# Designing a minibinder against a winged helix-turn-helix regulator

The target is a winged helix-turn-helix transcriptional regulator from Bacteroidota.

Target sequence: MKSNGRDLDYYLMPWLGKTMKYIDYFMADGLRDHDIDLTKTQMIMLFRLKMADGQPQNNLAYITNRDKASLARLLTTMENKNLVARIPSKEDGRVNLIYITKHGEEMMENAKPILVKLMDEMQAGLSREDIETVTKVLKKIQENIKTEELVALETK

Starting binder: GLEELEKEIEKLLMELFKKAAKNGESDEVFFYIFMLEVLFDAGKKNGDTETLESVKKEVEREIKEL

Computed backbone of the complex, before any changes:
């Protein structure tokens, strides 16, 4: 008999955090095993550039909430992989504009079917009912968080 | 038809991306949107109308919630 109705498995937040870490490792390993040399962070950057190419490097630091040194290191790594190109602005040669390369686009497209395969592997042995229940629970948690923010804003 | 549904989802995904960018959403939100695009491309490649309709509904939901 579990004490007071709050056993260690009552709260979902620790399980969700732990599970996401395992998923991150699984995704990274799975991509590497299929010769896709992309990290999650690199994929997010490539996705942003695909939709809004040619941005100043400092703008990318701002919109990604990264300090300038951290972003510069990320872009250098990505440039060494031929995923992005840094081009001095014609208007101001001290400003670098960041572009996704053709190779960067190809790597992202090649990653997509692998990501689908990895998602299928993560869900192996789960029934449709299991998936629907978990999805419903996760959406309810999100709704609770949004409602509490609205109430907090209104009462202050 | 199917081609019209695909074009509609492409437009909705672009709208979602632009709204997330305007809102200054986190990398995790952008990764979520990228995964919706991954599922869209899989549904499109396989002619999987069920997946396409599911992606459309989720993209529409996210546009409202952002």
């Amino acid at each position: 008999m579990k004490s007071n109705g709050r056993d260690l498995d009552y709260y979902l937040m620790p399980w969700l955090g732990k599970t996401m870490k395992y998923i991150d490792y699984f995704m990274a390993d799975g991509l590497r095993d299929h010769d896709i040399d992309l990290t999650k962070t690199q994929m997010i950057m490539l996705f942003r550039l695909k939709m809004a190419d040619g941005q100043p490097q400092n703008n990318l630091a701002y919109i990604t909430n990264r300090d300038k040194a951290s972003l510069a290191r990320l872009l250098t790594t990505m440039e060494n992989k031929n995923l992005v190109a840094r081009i001095p602005s014609k208007e101001d040669g001290r400003v670098n504009l960041i572009y996704i390369t053709k190779h960067g686009e190809e790597m992202m497209e090649n990653a997509k079917p692998i990501l689908v395969k990895l998602m299928d592997e993560m869900q192996a042995g789960l029934s449709r009912e299991d998936i629907e229940t978990v999805t419903k629970v996760l959406k309810k948690i999100q709704e609770n968080i949004k409602t509490e923010e609205l109430v907090a804003l209104e009462t202050k | 038809g199917l081609e019209e549904l695909e074009k509609e989802i492409e437009k909705l995904l672009m709208e979602l991306f632009k709204k997330a960018a305007k809102n200054g959403e986190s990398d995790e939100v952008f990764f979520y949107i990228f995964m919706l695009e991954v599922l869209f491309d899989a549904g499109k490649k396989n002619g999987d109308t069920e997946t396409l309709e599911s992606v459309k509904k989720e993209v529409e939901r996210e546009i409202k919630e952002l």

All structures and binding effects here are computational predictions, not experimental measurements.

## Helix 2 and its surroundings

Is Phe30Ala with Phe31Ala an upgrade to the starting binder?

Prediction: No, a downgrade, so the starting binder remains the template. In its helix 2, Phe30 rests against target Arg48, and Phe31 against target Met27, Lys40 and Ile44. Ala30 only grazes the surface and Ala31 keeps just Ile44. The methyl groups probably leave too much uncovered, despite a new salt bridge from binder Glu25 to Arg48.

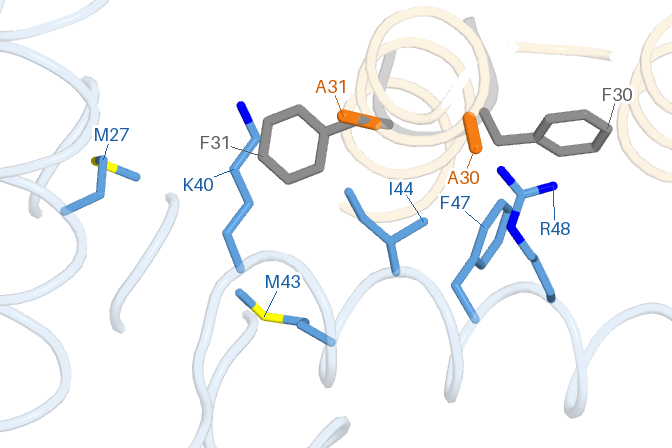
Phe30Ala and Phe31Ala near target Met27, Lys40, Ile44 and Arg48, with old side chains gray, new ones orange and target residues blue. Each close-up shows one of several predicted models, with close polar atoms joined by dashes; some don't hold up in repeat predictions, and the text doesn't count them.

How does Glu25Trp with Phe34Lys change binding?

Prediction: It erodes binding severely, and the complex can no longer be modelled reliably. Binder Glu25, in a loop, only brushed target Arg48, whereas Phe34 nestled against target Phe47, Met108 and Leu115. Placing a charge in that oily patch is the likelier cause, though Trp25 may contribute.

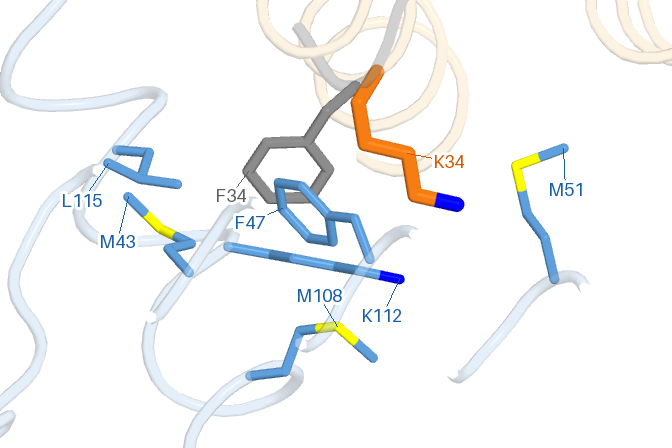
Phe34Lys among target Phe47, Met108 and Leu115.

Does Asp27Val with Phe31Gln undermine what the template does well?

Prediction: Yes, badly. Binder Val27 still meets target Ile44 and adds Ile63, but cannot form aspartate's salt bridge with target Arg48. Binder Gln31 keeps target Lys40 and Ile44 but loses Met27. Giving up both a charge pair and an aromatic ring plausibly explains the drop.

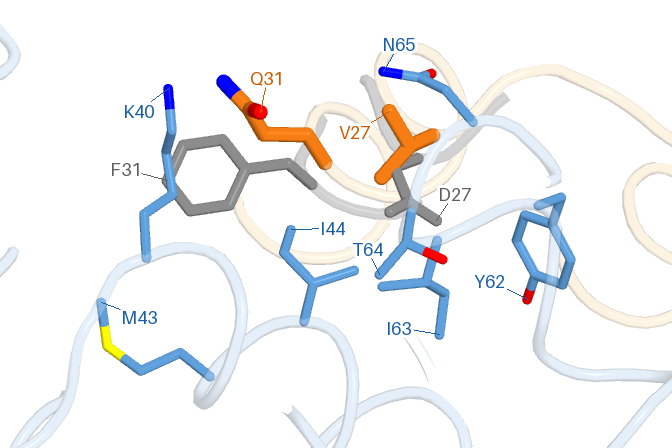
Asp27Val and Phe31Gln near target Lys40, Ile44 and Ile63.

What do Glu25Gln and Phe34Tyr do to recognition of the target?

Prediction: Recognition looks essentially the same, and the template stays. Binder Tyr34 preserves the ring's contacts with target Phe47, Met108 and Leu115, while its hydroxyl hydrogen-bonds to the Met108 backbone without evident benefit. Binder Gln25 remains peripheral.

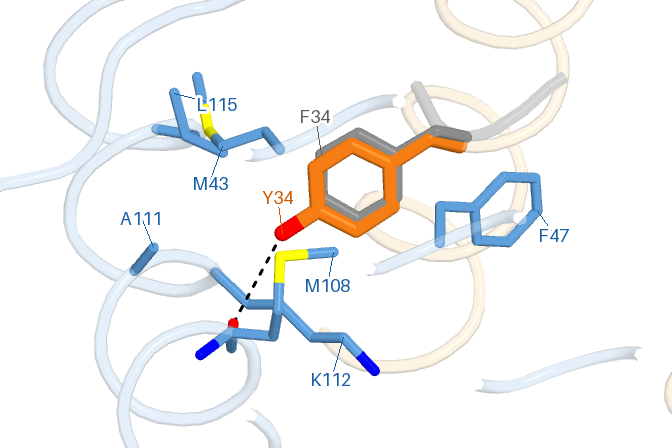
Phe34Tyr among target Phe47, Met108 and Leu115.

Is Ile33Val with Met35Tyr an upgrade?

Prediction: No, a downgrade. Binder Val33 still touches target Phe47, but Tyr35 holds only Met119, where methionine also reached target Leu115. Binder Leu39 loses Met119, and Glu58 loses its salt bridge to target Lys139. A rigid ring may fit here less easily than flexible methionine.

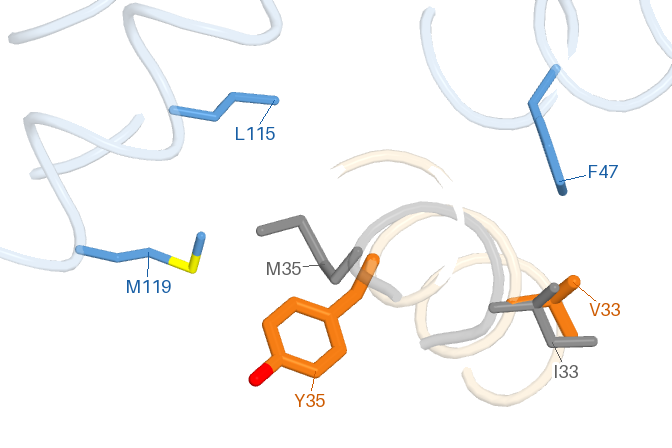
Ile33Val and Met35Tyr with target Phe47, Leu115 and Met119.

How is binding affected by Asp27Ser with Phe34Thr?

Prediction: Binding erodes sharply, and the binder shifts on the target. Its Ser27 trades target Ile44 and the Arg48 salt bridge for Ile63 and a backbone hydrogen bond with Asn65. Binder Thr34 retains target Phe47 but loses Met108 and Leu115, probably being too short to fill the ring's space.

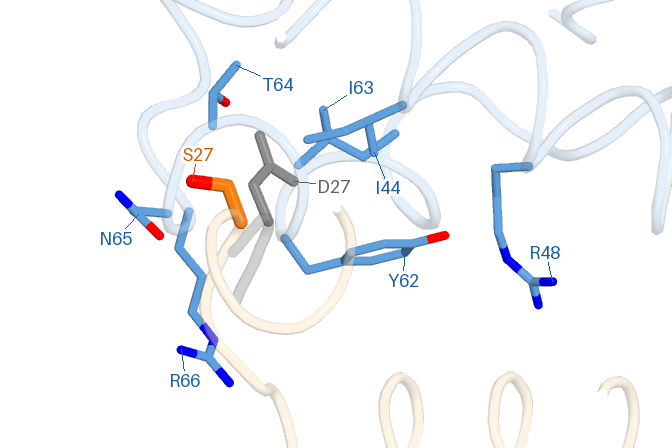
Asp27Ser near target Ile44, Arg48, Ile63 and Asn65.

Do Ile33Lys and Glu50Asp undermine the template?

Prediction: Yes, severely. Binder Ile33 leaned on target Phe47, while Lys33 finds no lasting partner. Glu50, in the binder's helix 3, only skimmed target Arg128, and Asp50 makes no stable contact. Losing the nonpolar cover over Phe47 seems the likelier cause.

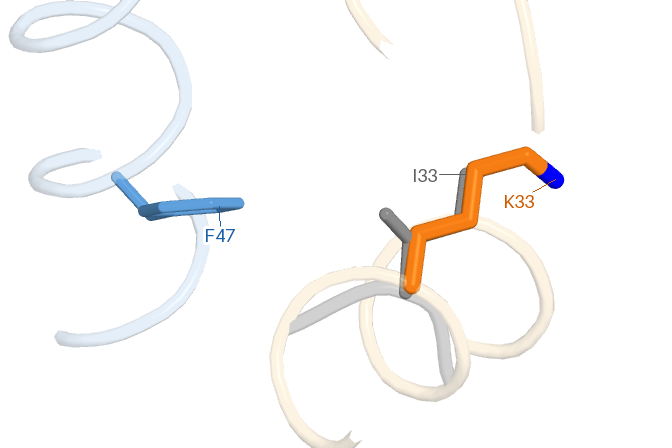
Ile33Lys beside target Phe47.

How well is the target recognised with Asp27Lys and Asp41Gly?

Prediction: Recognition suffers. Binder Lys27 touches target Ile44 and Ile63, but replaces the acidic partner of target Arg48 with a positive charge. Binder Gly41 removes a likely repulsion with target Glu109, yet gives up packing and a salt bridge with Lys112. Glycine may also loosen the helix.

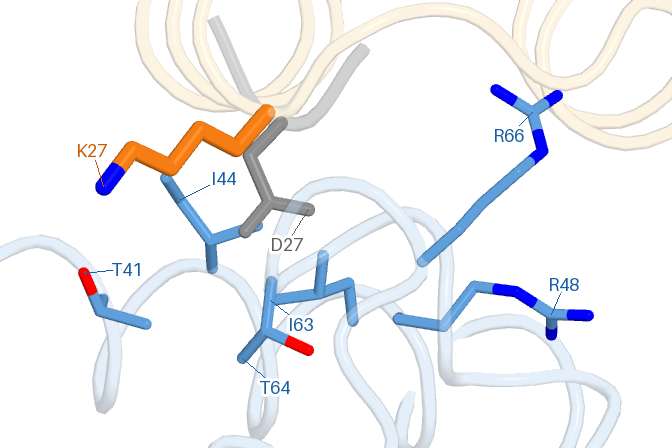
Asp27Lys near target Ile44, Arg48 and Ile63.

## Helix 1 and neighbouring positions

Is Met14Gln with Ala21Val an upgrade?

Prediction: Yes, an upgrade, and this variant becomes the template. Both mutations lie in the binder's helix 1. Gln14 rests on target Met51 as methionine did, while Val21 just reaches target Ile63, which alanine did not. The added nonpolar reach or glutamine's capacity to hydrogen-bond may help, but their effects cannot be separated.

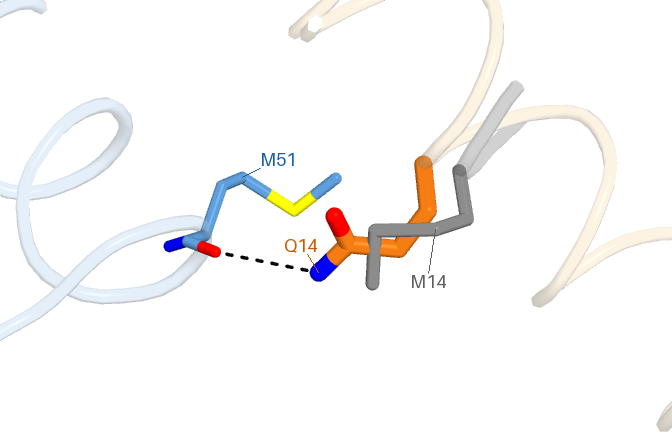
Met14Gln beside target Met51.

What effect do Lys18Asn and Ala42Ser have on binding?

Prediction: They boost it, and both join the template. Binder position 18, in helix 1, has no persistent target contact before or after. Position 42, in helix 2, brushes target Val116 either way. The contacts do not explain this gain.

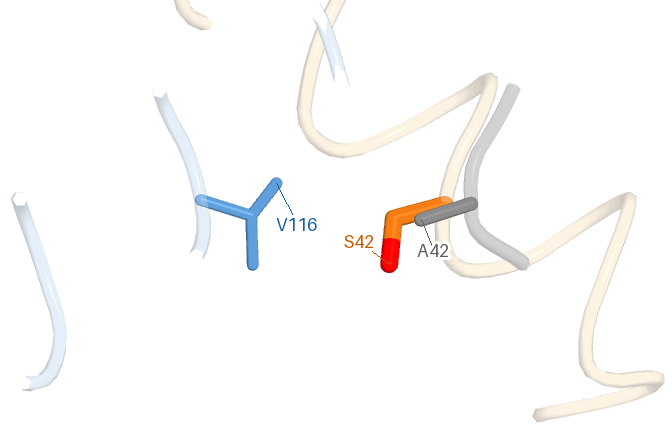
Ala42Ser beside target Val116.

Does Phe17Asn with Phe30Glu undermine the template's strengths?

Prediction: Yes, heavily. Binder Phe17 spans target Phe47, Arg48, Met51 and Ala52, while Asn17 keeps only Met51. Binder Gln14 also loses its packing and hydrogen bond with Met51, and Val21 loses target Ile63. Binder Glu30 stays against Arg48 and adds a salt bridge, which apparently cannot make up for the missing rings.

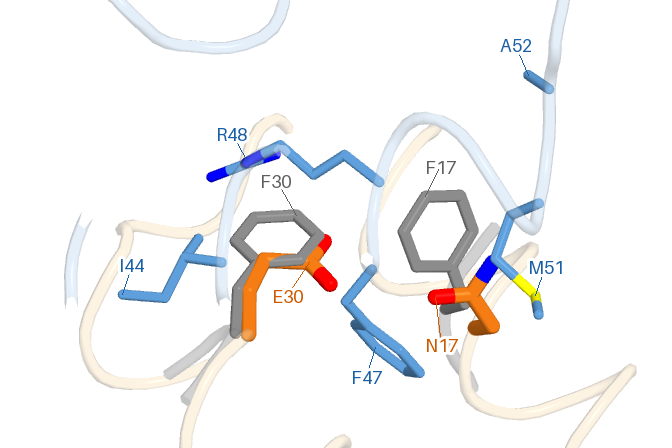
Phe17Asn and Phe30Glu near target Phe47, Arg48, Met51 and Ala52.

## The hydrophobic face of helix 2

How does recognition respond to Phe31Trp with Glu62Gln?

Prediction: It looks essentially the same, so the template stays. Binder Trp31 keeps target Met27, Lys40 and Ile44 and adds Met43, suggesting room for a larger ring but little reward. Binder position 62, in helix 3, stays clear of the target.

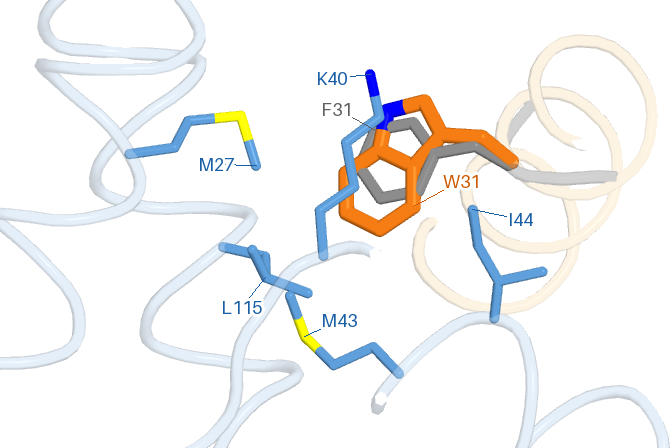
Phe31Trp among target Met27, Lys40, Met43 and Ile44.

Is Leu2Val with Phe31Trp an upgrade?

Prediction: No, more of a sidegrade. Binder position 2 is outside the interface with either residue. Here Trp31 exchanges target Met27 for Met43, and binder Glu28 gains a salt bridge to target Lys40, with no net advantage.

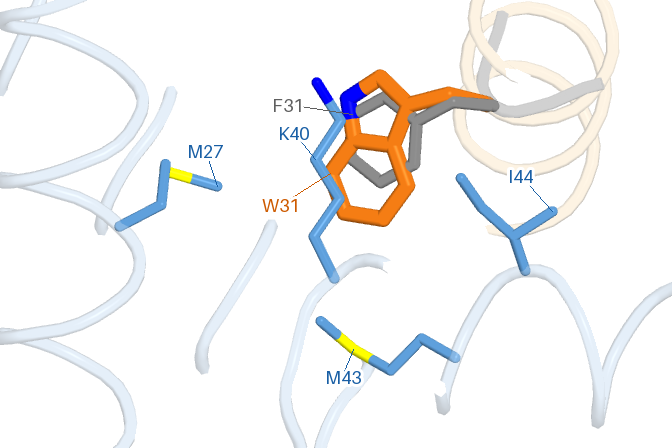
Phe31Trp near target Met27, Lys40, Met43 and Ile44.

How do Lys11Arg and Ile33Leu alter binding?

Prediction: They leave it about as is. Binder position 11 remains positive and without a lasting target contact. Binder Leu33 lies against target Phe47 as isoleucine did, suggesting that either similarly sized hydrophobic side chain serves.

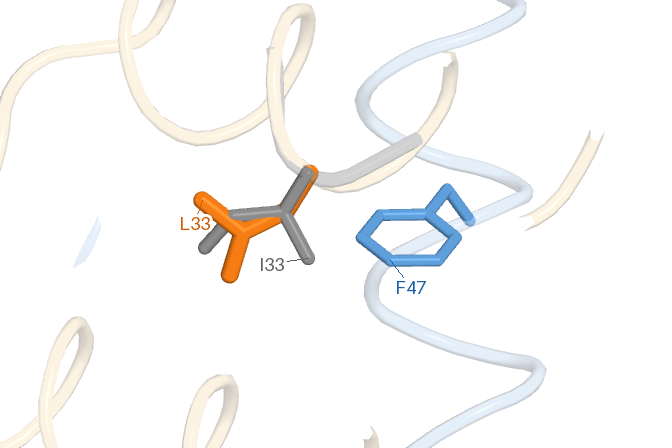
Ile33Leu beside target Phe47.

Does combining Phe31Trp and Ile33Leu undermine the template?

Prediction: No, it keeps pace without replacing it. Binder Trp31 again swaps target Met27 for Met43, binder Glu28 pairs with target Lys40, and Leu33 maintains the contact with target Phe47. Both mutations preserve the nonpolar character of this face.

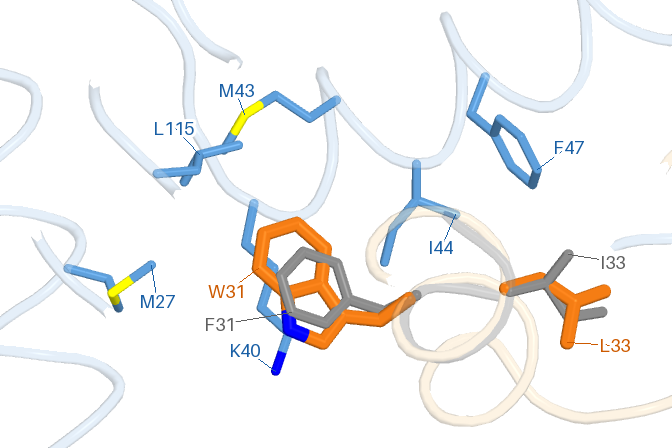
Phe31Trp and Ile33Leu near target Lys40, Met43, Ile44 and Phe47.

What happens to recognition with Phe31Trp and Met35Leu?

Prediction: It is essentially unchanged. Binder Trp31 sits against target Lys40, Met43 and Ile44, while Leu35 only grazes target Met119, which methionine pressed against. New salt bridges, from binder Glu28 to target Lys40 and binder Asp41 to target Lys112, may offset the looser fit.

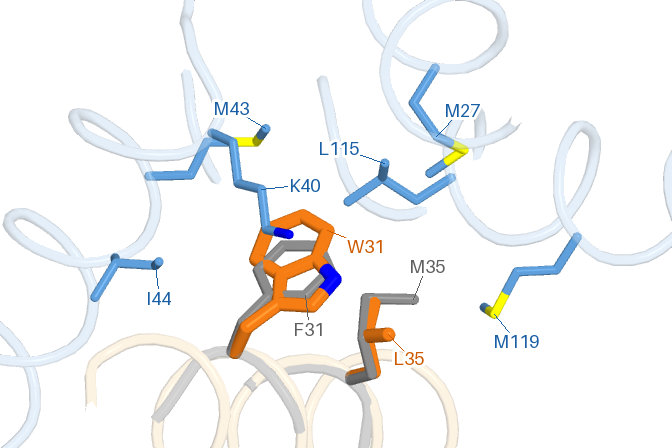
Phe31Trp and Met35Leu near target Lys40, Met43, Ile44 and Met119.

Is Leu39Ile with Lys44Glu an upgrade?

Prediction: No, a sidegrade, and the template stays. Binder Ile39 meets target Met119 just as leucine did, and binder Met35 regains target Leu115. The charge reversal at binder position 44 probably matters little because neither residue engages the target.

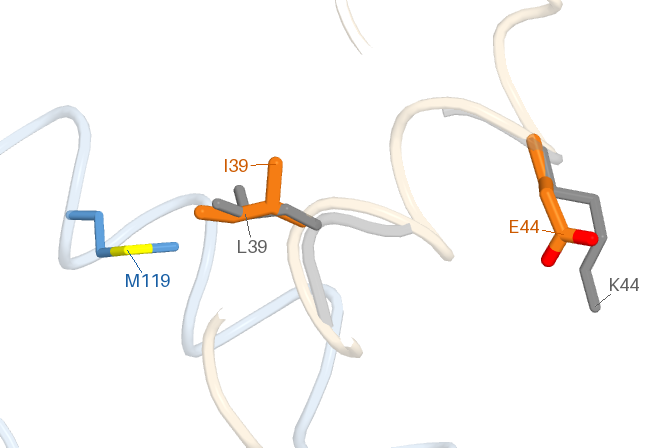
Leu39Ile beside target Met119.

## What this target wants

The best design carries Met14Gln, Lys18Asn, Ala21Val and Ala42Ser. It is predicted to bind better than the starting binder, with a confidently modelled interface.

Final binder: GLEELEKEIEKLLQELFNKAVKNGESDEVFFYIFMLEVLFDSGKKNGDTETLESVKKEVEREIKEL

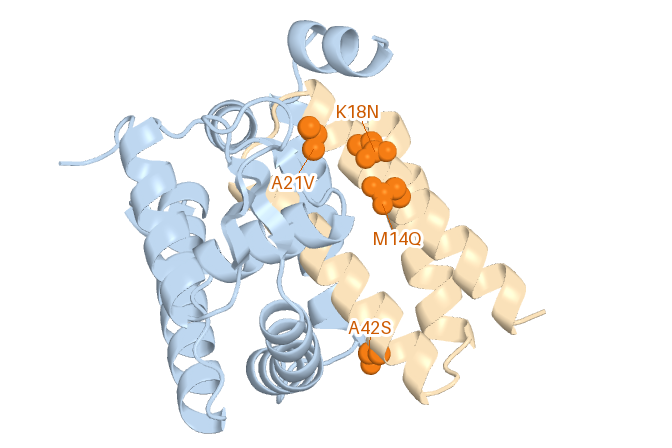
The whole final complex, with the target pale blue, the binder pale orange and side chains that differ from the start shown as orange spheres.

The predictions favor an aromatic core on the binder, though mutations came in pairs and individual roles are inferred. Phe17 covers the target's Phe47 to Ala52 region, Phe30 rests on Arg48, Phe or Trp at 31 suits the patch around Ile44, and Phe or Tyr at 34 suits Phe47, Met108 and Leu115. Aliphatic side chains complete this face, with Ile or Leu at 33 against target Phe47, Met or Leu at 35 and Leu or Ile at 39 near target Met119, and Val38 on target Leu115.

At the edges, the predictions favor keeping binder Asp27 opposite target Arg48, and binder Glu37 paired with target Lys50 and Lys112. In the best design, binder Gln14 hydrogen-bonds to the backbone of target Met51, and Val21 packs against target Ile63.

The predictions argue against small or polar replacements for the core rings, lysine at binder position 33 or 34, and removing the acid at 27. Tyr35 and Gly41 are also suspect. A new salt bridge or a larger ring is not, by itself, expected to improve binding.